Fitting a helical minibinder to a bacterial DUF433 domain

The site on this bacterial DUF433 domain-containing protein posed a problem of shape and polarity. It was largely helical and hydrophobic, with charged groups among the aliphatic and aromatic ones. A binder had to cover the nonpolar surface without crowding it or stranding a charge away from water.

The target sequence was: MDHSTSKELMRRITHSPGKMAGRPTIRGLRFPVADVLELLASGMSTEHILIQHPLLEREDITAALFYAALVMKGKDY

The 92-residue minibinder began as: RKIKEIIEVGKEKLKGNEELQLAFEGVVSYAMEAAGDEEDEEEEDEESEDEAEEIAAILLGMLERAAGRSSPERVEIFRLLIKIIIRALRNQ

Structure prediction before any mutation:
Amino acid sequence: MDHSTSKELMRRITHSPGKMAGRPTIRGLRFPVADVLELLASGMSTEHILIQHPLLEREDITAALFYAALVMKGKDY
Amino acid sequence: RKIKEIIEVGKEKLKGNEELQLAFEGVVSYAMEAAGDEEDEEEEDEESEDEAEEIAAILLGMLERAAGRSSPERVEIFRLLIKIIIRALRNQ
Repeated sequence: MDHSTSKELMRRITHSPGKMAGRPTIRGLRFPVADVLELLASGMSTEHILIQHPLLEREDITAALFYAALVMKGKDY
Repeated sequence: RKIKEIIEVGKEKLKGNEELQLAFEGVVSYAMEAAGDEEDEEEEDEESEDEAEEIAAILLGMLERAAGRSSPERVEIFRLLIKIIIRALRNQ
């Protein structure tokens, strides 16, 4: 994934002090990145997640994973 | 078997899912930085058929060592990524 695509994906990750105690969320929704990760960790496929959570988009799931990878590397924040 | 060899196996198994490869690399990079010089792997060579379980054991051990040094959010993400990666490795 190139840098311009990753920058567009990271714009989907919002940090709002008034939402979810400042936890990163998806596109200003009341949907934390961690909840997307938890759905994946429970064994749900991308397709099942999108069916059960129609406010989410496929790119949101990609962005959540990419954001998590950056957090682990210490590159975002 | 060295941790680096197991990591390369995990990267190969995740080939075709760029997001999970990046997440795996991030988890490994963070864990190795937090663990420092813990590179001995003598005890996992006897279980050669369960590579996903070997990777899981290594990552979970790293999580335990990192938990006291990281914010609760980083620890939560680390734990969730490990679970995602292990499930992906087993669904290959």

All structures and effects described here came from computation, and none was measured in an experiment. The binder met the target through its helices 2 and 4. Each candidate was built on, and compared with, the best design so far, called the reference.

Candidate 1 carried E19I/L60Y. In helix 2, E19 had hydrogen-bonded to target T62 and lain against L65, while L60 in helix 3 made no lasting contact. The modelled interface improved, and the candidate became the reference. I19 gave up the hydrogen bond but touched target M1, T62, L65 and F66, while Y60 stayed off the interface. A nonpolar side chain probably suited this patch better than a carboxylate, although the substitutions were not tested separately.

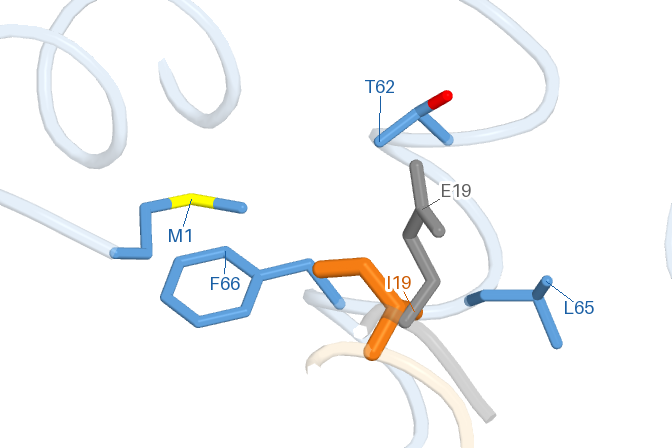
E19I beside target M1, T62, L65 and F66, with the old side chain gray, the new one orange and target residues blue. In every panel, a dashed line is a polar contact in that particular model; only those that persist from model to model count as bonds in the text.

Candidate 2 introduced E64D in helix 3, where the glutamate had no persistent contact with the target. Predicted affinity was essentially unchanged, and the reference stood. The aspartate kept the charge and likewise stayed clear of the target.

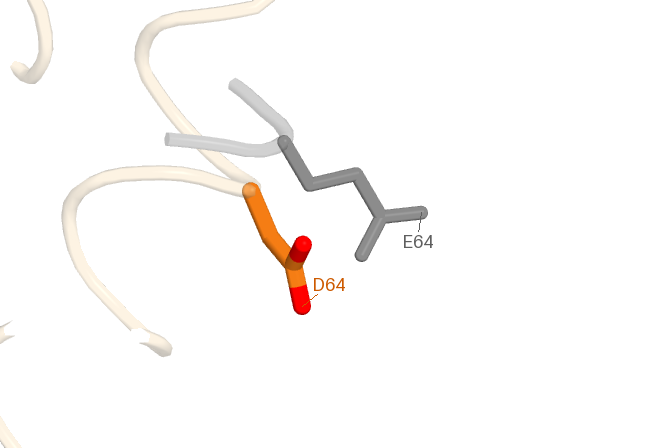
E64D, with no target residue near enough to be drawn.

Candidate 3 combined E25Y/G26Q in helix 2. E25 had formed a salt bridge with target K73, and G26 had grazed A69, M72 and K73. The pair underperformed in silico and was dropped. Y25 found no partner, Q26 rested on target A69 and K73, and binder I77 lost target M72. The added bulk may have disturbed neighboring packing, but neither substitution could be singled out.

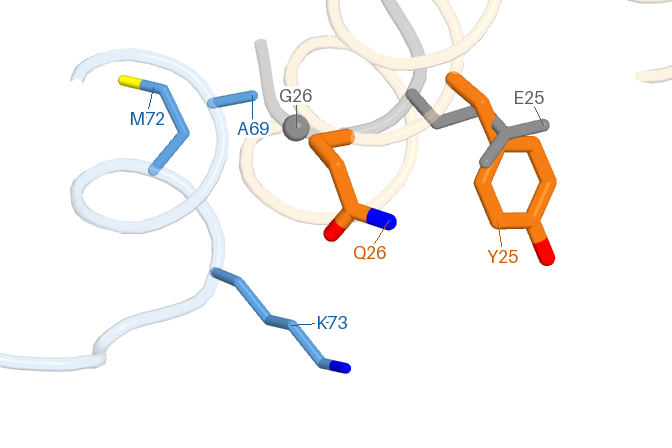
E25Y/G26Q near target A69, M72 and K73.

Candidate 4 carried E73P/R87W in helix 4. E73 had brushed target P24 and Y67, while R87 hydrogen-bonded to the backbone of target A41 and touched G43. The modelled interface held level, so neither was kept. P73 lay clear of the target, and W87 preserved the hydrogen bond and added target S42. The indole NH could apparently stand in for arginine as a donor.

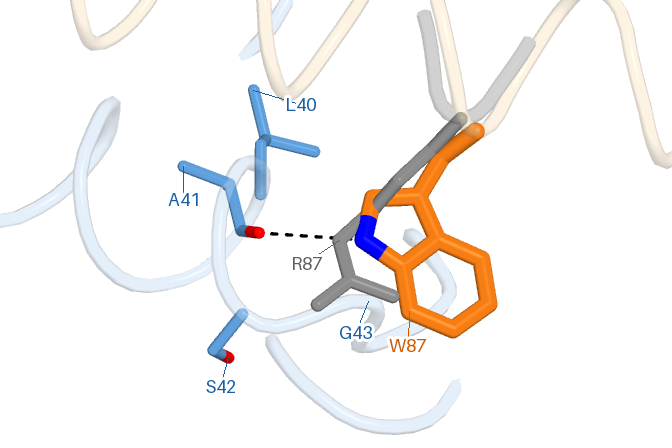
R87W beside target L40, A41, S42 and G43.

Candidate 5 paired A23P/G26Q in helix 2, where both original residues had lightly touched target A69, and G26 also M72 and K73. It was predicted to bind about as well as the reference, which remained. The pose shifted: P23 met target L65, and Q26 reached F66, A69 and L70 and hydrogen-bonded to K73. Binder E18 and I19 lost target M1, so gains and losses may have cancelled.

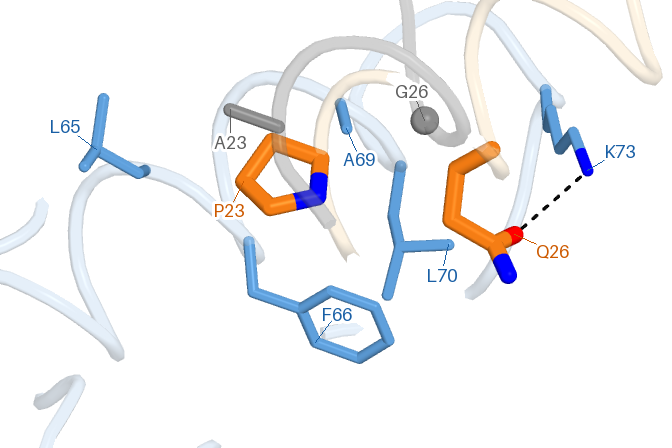
A23P/G26Q near target L65, F66, A69, L70 and K73, with the old binder laid onto the new pose.

Candidate 6 made the substitutions E25L/L81I, replacing the salt-bridge partner of target K73 and a helix 4 leucine that lay against target A68. Predicted affinity fell, and both were discarded. L25 made no lasting contact, while I81 still touched A68. Isoleucine branches closer to the backbone than leucine and may have fitted less well, though this pair alone could not separate that from the lost salt bridge.

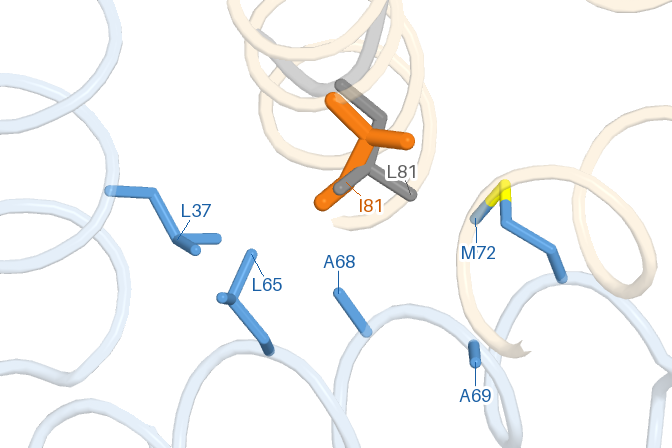
L81I among target L37, L65, A68, A69 and M72.

Candidate 7 carried R74K/E76R in helix 4. R74 had hydrogen-bonded to the backbone of target V71, and E76 sat near the like-charged target E38. There was no clear predicted gain or loss, and the reference stayed. K74 lay against target V71 and M72. R76 formed salt bridges with target D35 and E38 but approached target R23, perhaps exchanging one repulsion for another.

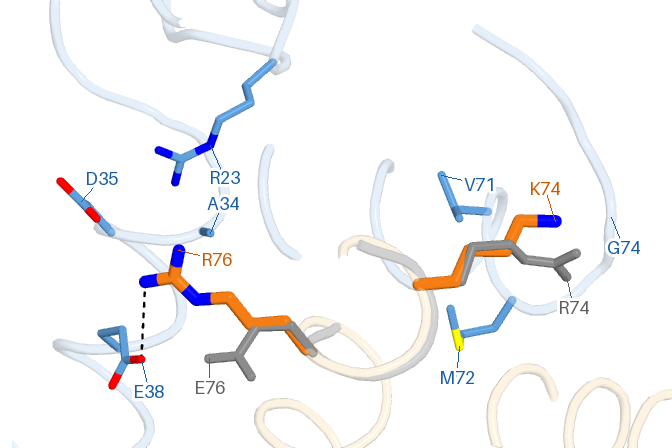
R74K/E76R near target R23, D35, E38, V71 and M72.

Candidate 8 combined A23W/I77F. A23 had just reached target A69, and I77 in helix 4 had touched L37, A68 and M72. The modelled interface deteriorated sharply, and the pair was rejected. W23 contacted target L37 and L65, hydrogen-bonding to the latter's backbone, while F77 gained A34 and V71 but lost M72. Binder E18 and I19 also left target M1. The rigid rings together were probably too bulky for the helices to seat well.

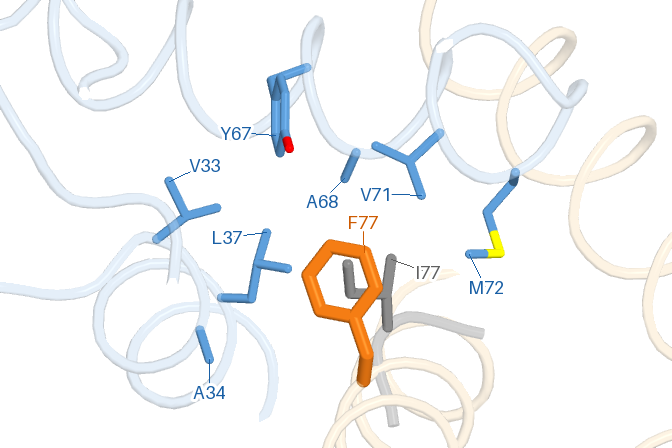
I77F among target A34, L37, A68, V71 and M72.

Candidate 9 introduced R79H/R87N in helix 4. R79 had formed a salt bridge with target E38, and R87 had bonded to the A41 backbone beside G43. Performance in silico was comparable, and nothing was carried forward. H79 lost the bridge, while N87 kept the hydrogen bond but no longer reached G43. Neither arginine appeared essential.

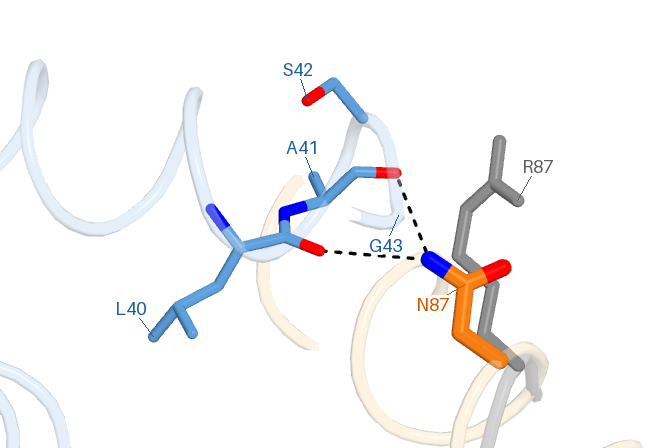
R87N beside target L40, A41, S42 and G43.

Candidate 10 carried I19V/I84L. I19 had covered target M1, T62, L65 and F66, and I84 in helix 4 had nestled among L37, L40, A41 and L65. The result was a predicted loss, so both isoleucines stayed. V19 retained only target L65, and L84 only L40 and L65. Shortening one side chain and reshaping the other probably left hydrophobic surface uncovered.

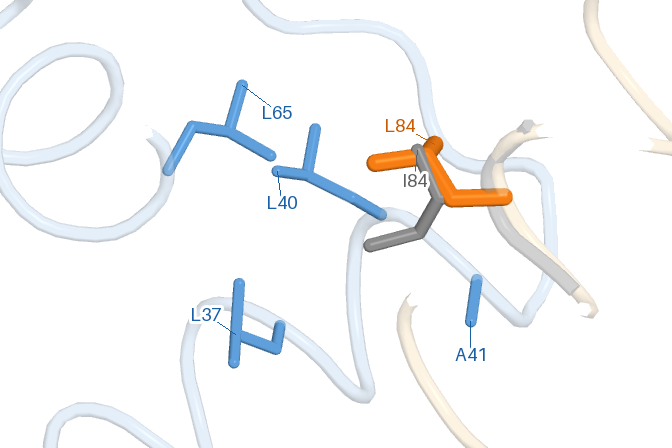
I84L among target L37, L40, A41 and L65.

Candidate 11 joined K83S/I84L. K83 had rested on target A41, next to the patch held by I84. Predicted affinity fell steeply, and the reference was retained. S83 scarcely reached A41, and L84 kept target L40 and A41 but lost L37 and L65. Both candidates with L84 had lost its L37 contact, suggesting that isoleucine's shape mattered; removing lysine's long aliphatic stem may have compounded the damage.

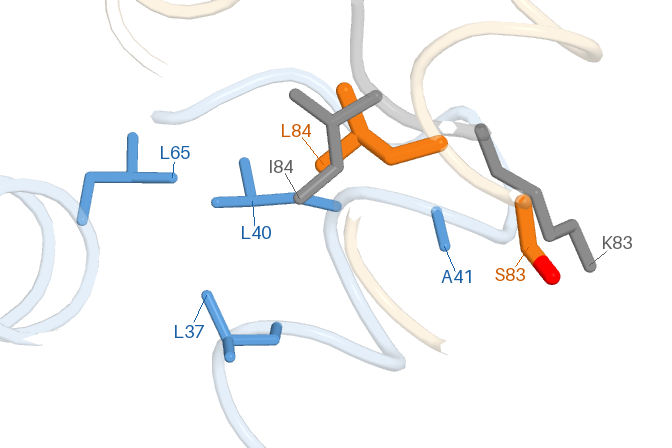
K83S/I84L beside target L37, L40, A41 and L65.

Candidate 12 changed only the arginine bonded to the backbone of target V71, through R74Q. It was predicted to bind worse and was set aside. Q74 made only glancing contact with V71, and binder I19 lost target F66. Since lysine had been tolerated alongside another substitution, reach or positive charge seemed to matter here.

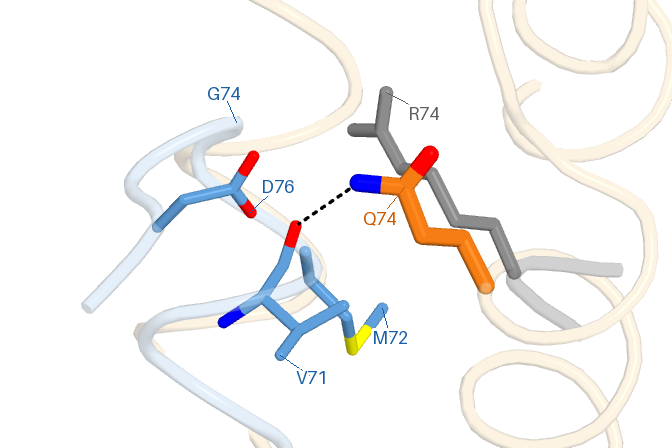
R74Q near target V71, M72, G74 and D76.

Candidate 13 carried E25L alone, replacing the glutamate paired with target K73. Predicted affinity held steady, and the reference was unchanged. L25 only brushed K73, so the salt bridge appeared dispensable. That made L81I the likelier cause of the loss in candidate 6.

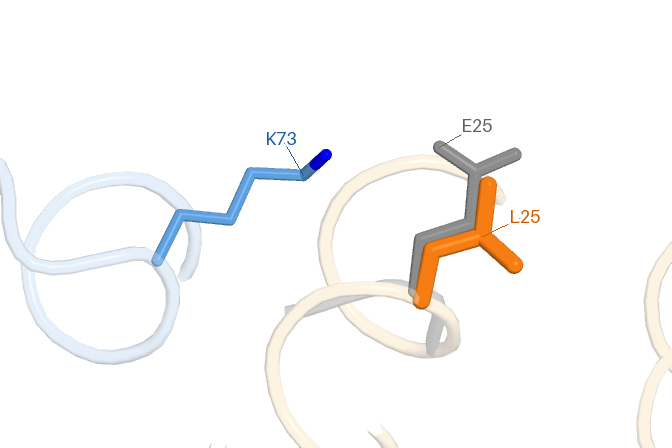
E25L beside target K73.

Candidate 14 combined A23V/I77M, at the alanine that skimmed target A69 and the isoleucine touching L37, A68 and M72. It outperformed the reference in silico and replaced it. V23 met target L65, M77 added V71 to the earlier contacts, and binder L81 gained target L37 and M72. A small increase in size and a flexible chain plausibly filled space that the aromatic pair had crowded, though the credit could not be divided.

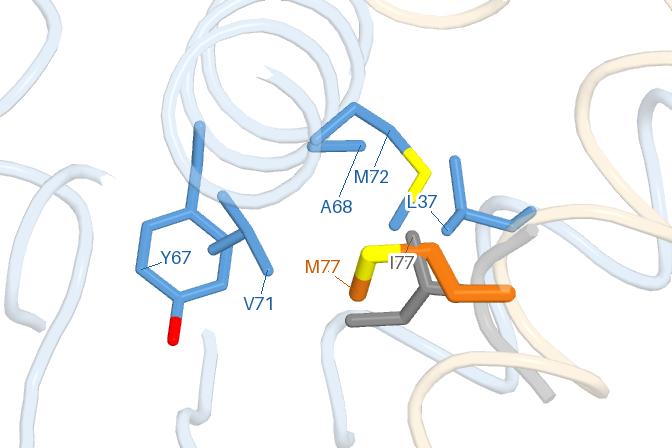
I77M among target L37, Y67, A68, V71 and M72.

Candidate 15 introduced F78M in helix 4, where the phenyl ring had lain against target M72. Predicted affinity rose, making this the new reference. M78 itself hardly touched M72, and binder M77 lost target L37, while binder R74 settled against target V71 and R87 against S42. These contacts did not clearly explain the gain; removing the ring may have eased the helix's fit.

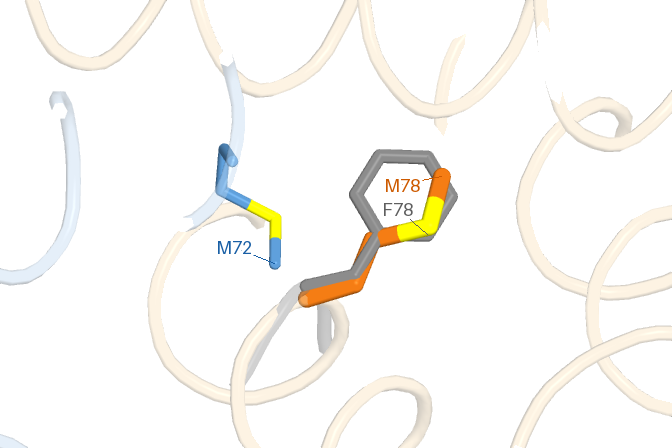
F78M beside target M72.

Candidate 16 carried R74K alone, at the arginine now resting on target V71. The modelled interface neither improved nor deteriorated, and arginine was kept. K74 maintained the V71 contact, supporting the inference that either long, positive side chain would serve.

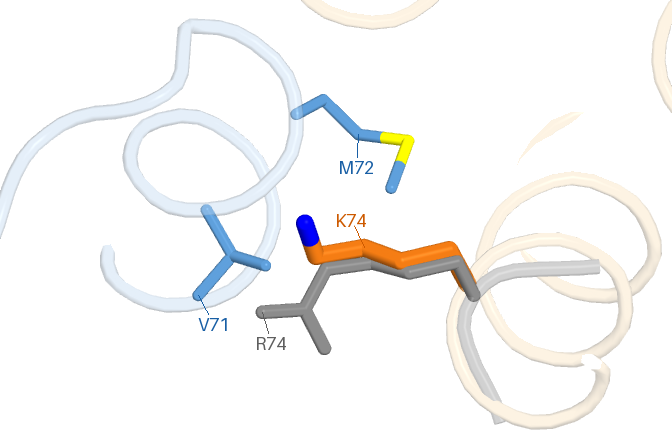
R74K beside target V71 and M72.

Candidate 17 paired E18Q/M77E. In helix 2, E18 had touched target M1 and hydrogen-bonded to its backbone, while M77 covered A68, V71 and M72. The candidate was predicted to bind worse and was not adopted. Q18 still touched M1 but lost the bond, and E77 kept only M72. A carboxylate on nonpolar surface was probably costly, and the lost bond may have contributed.

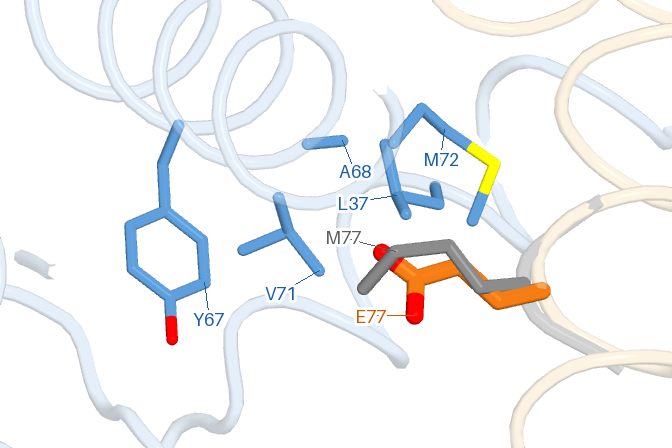
M77E among target L37, Y67, A68, V71 and M72.

Candidate 18 combined R74Q/L81V. R74 had rested on target V71, and L81 on L37, A68 and M72. A large predicted loss followed, and the reference stood. Q74 lost its contact, V81 retained only target M72, and binder M77 slipped off M72. R74Q had already been unfavorable in an earlier reference, and the shorter valine probably deepened the loss by leaving a gap.

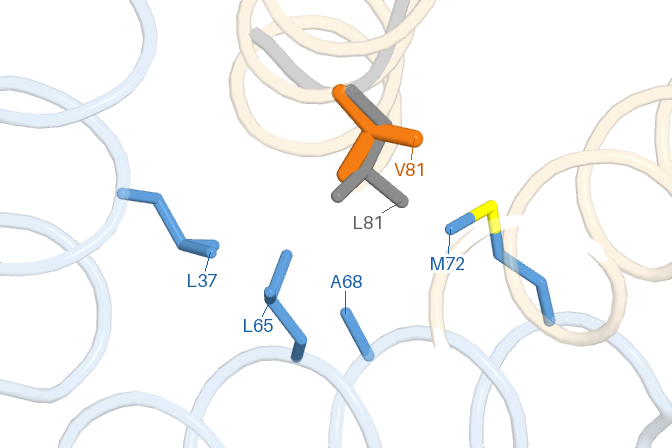
L81V among target L37, L65, A68 and M72.

The best design overall was candidate 15, carrying E19I/A23V/L60Y/I77M/F78M. Its interface was modelled with confidence, and it was predicted to bind far better than the starting design.

Its sequence was: RKIKEIIEVGKEKLKGNEILQLVFEGVVSYAMEAAGDEEDEEEEDEESEDEAEEIAAILYGMLERAAGRSSPERVEMMRLLIKIIIRALRNQ

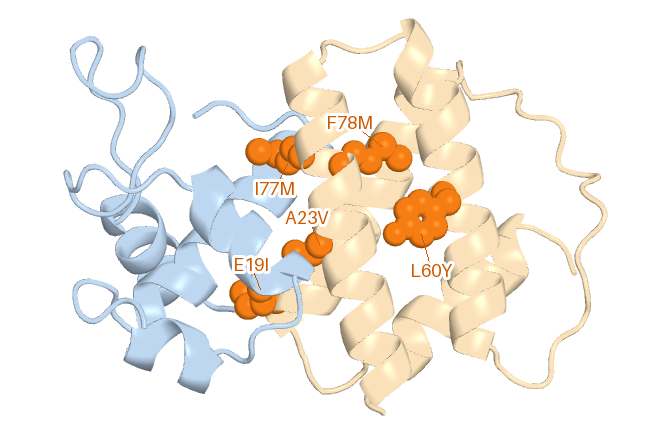
The final complex, with the target pale blue, the binder pale orange and side chains that differ from the start as orange spheres.

The predictions favored a closely fitted aliphatic surface. On binder helix 2, this meant isoleucine at 19 against target M1, T62, L65 and F66, and a small nonpolar valine at 23 against L65. On helix 4, it meant flexible methionine at 77 over target A68, V71 and M72, leucine at 81 over L37, A68 and M72, and isoleucine at 84 among L37, L40, A41 and L65. Most of these preferences were inferred from paired substitutions, whereas methionine's advantage over phenylalanine at 78 was isolated.

Around that core, the predictions favored arginine or lysine at binder position 74, tolerated varied hydrogen-bond donors at 87, and showed little dependence on the salt bridges tested. They argued against glutamine at 74 and against designs with aromatic rings at both 23 and 77, a carboxylate at 77, or shortened or differently branched side chains at 19, 81, 83 and 84.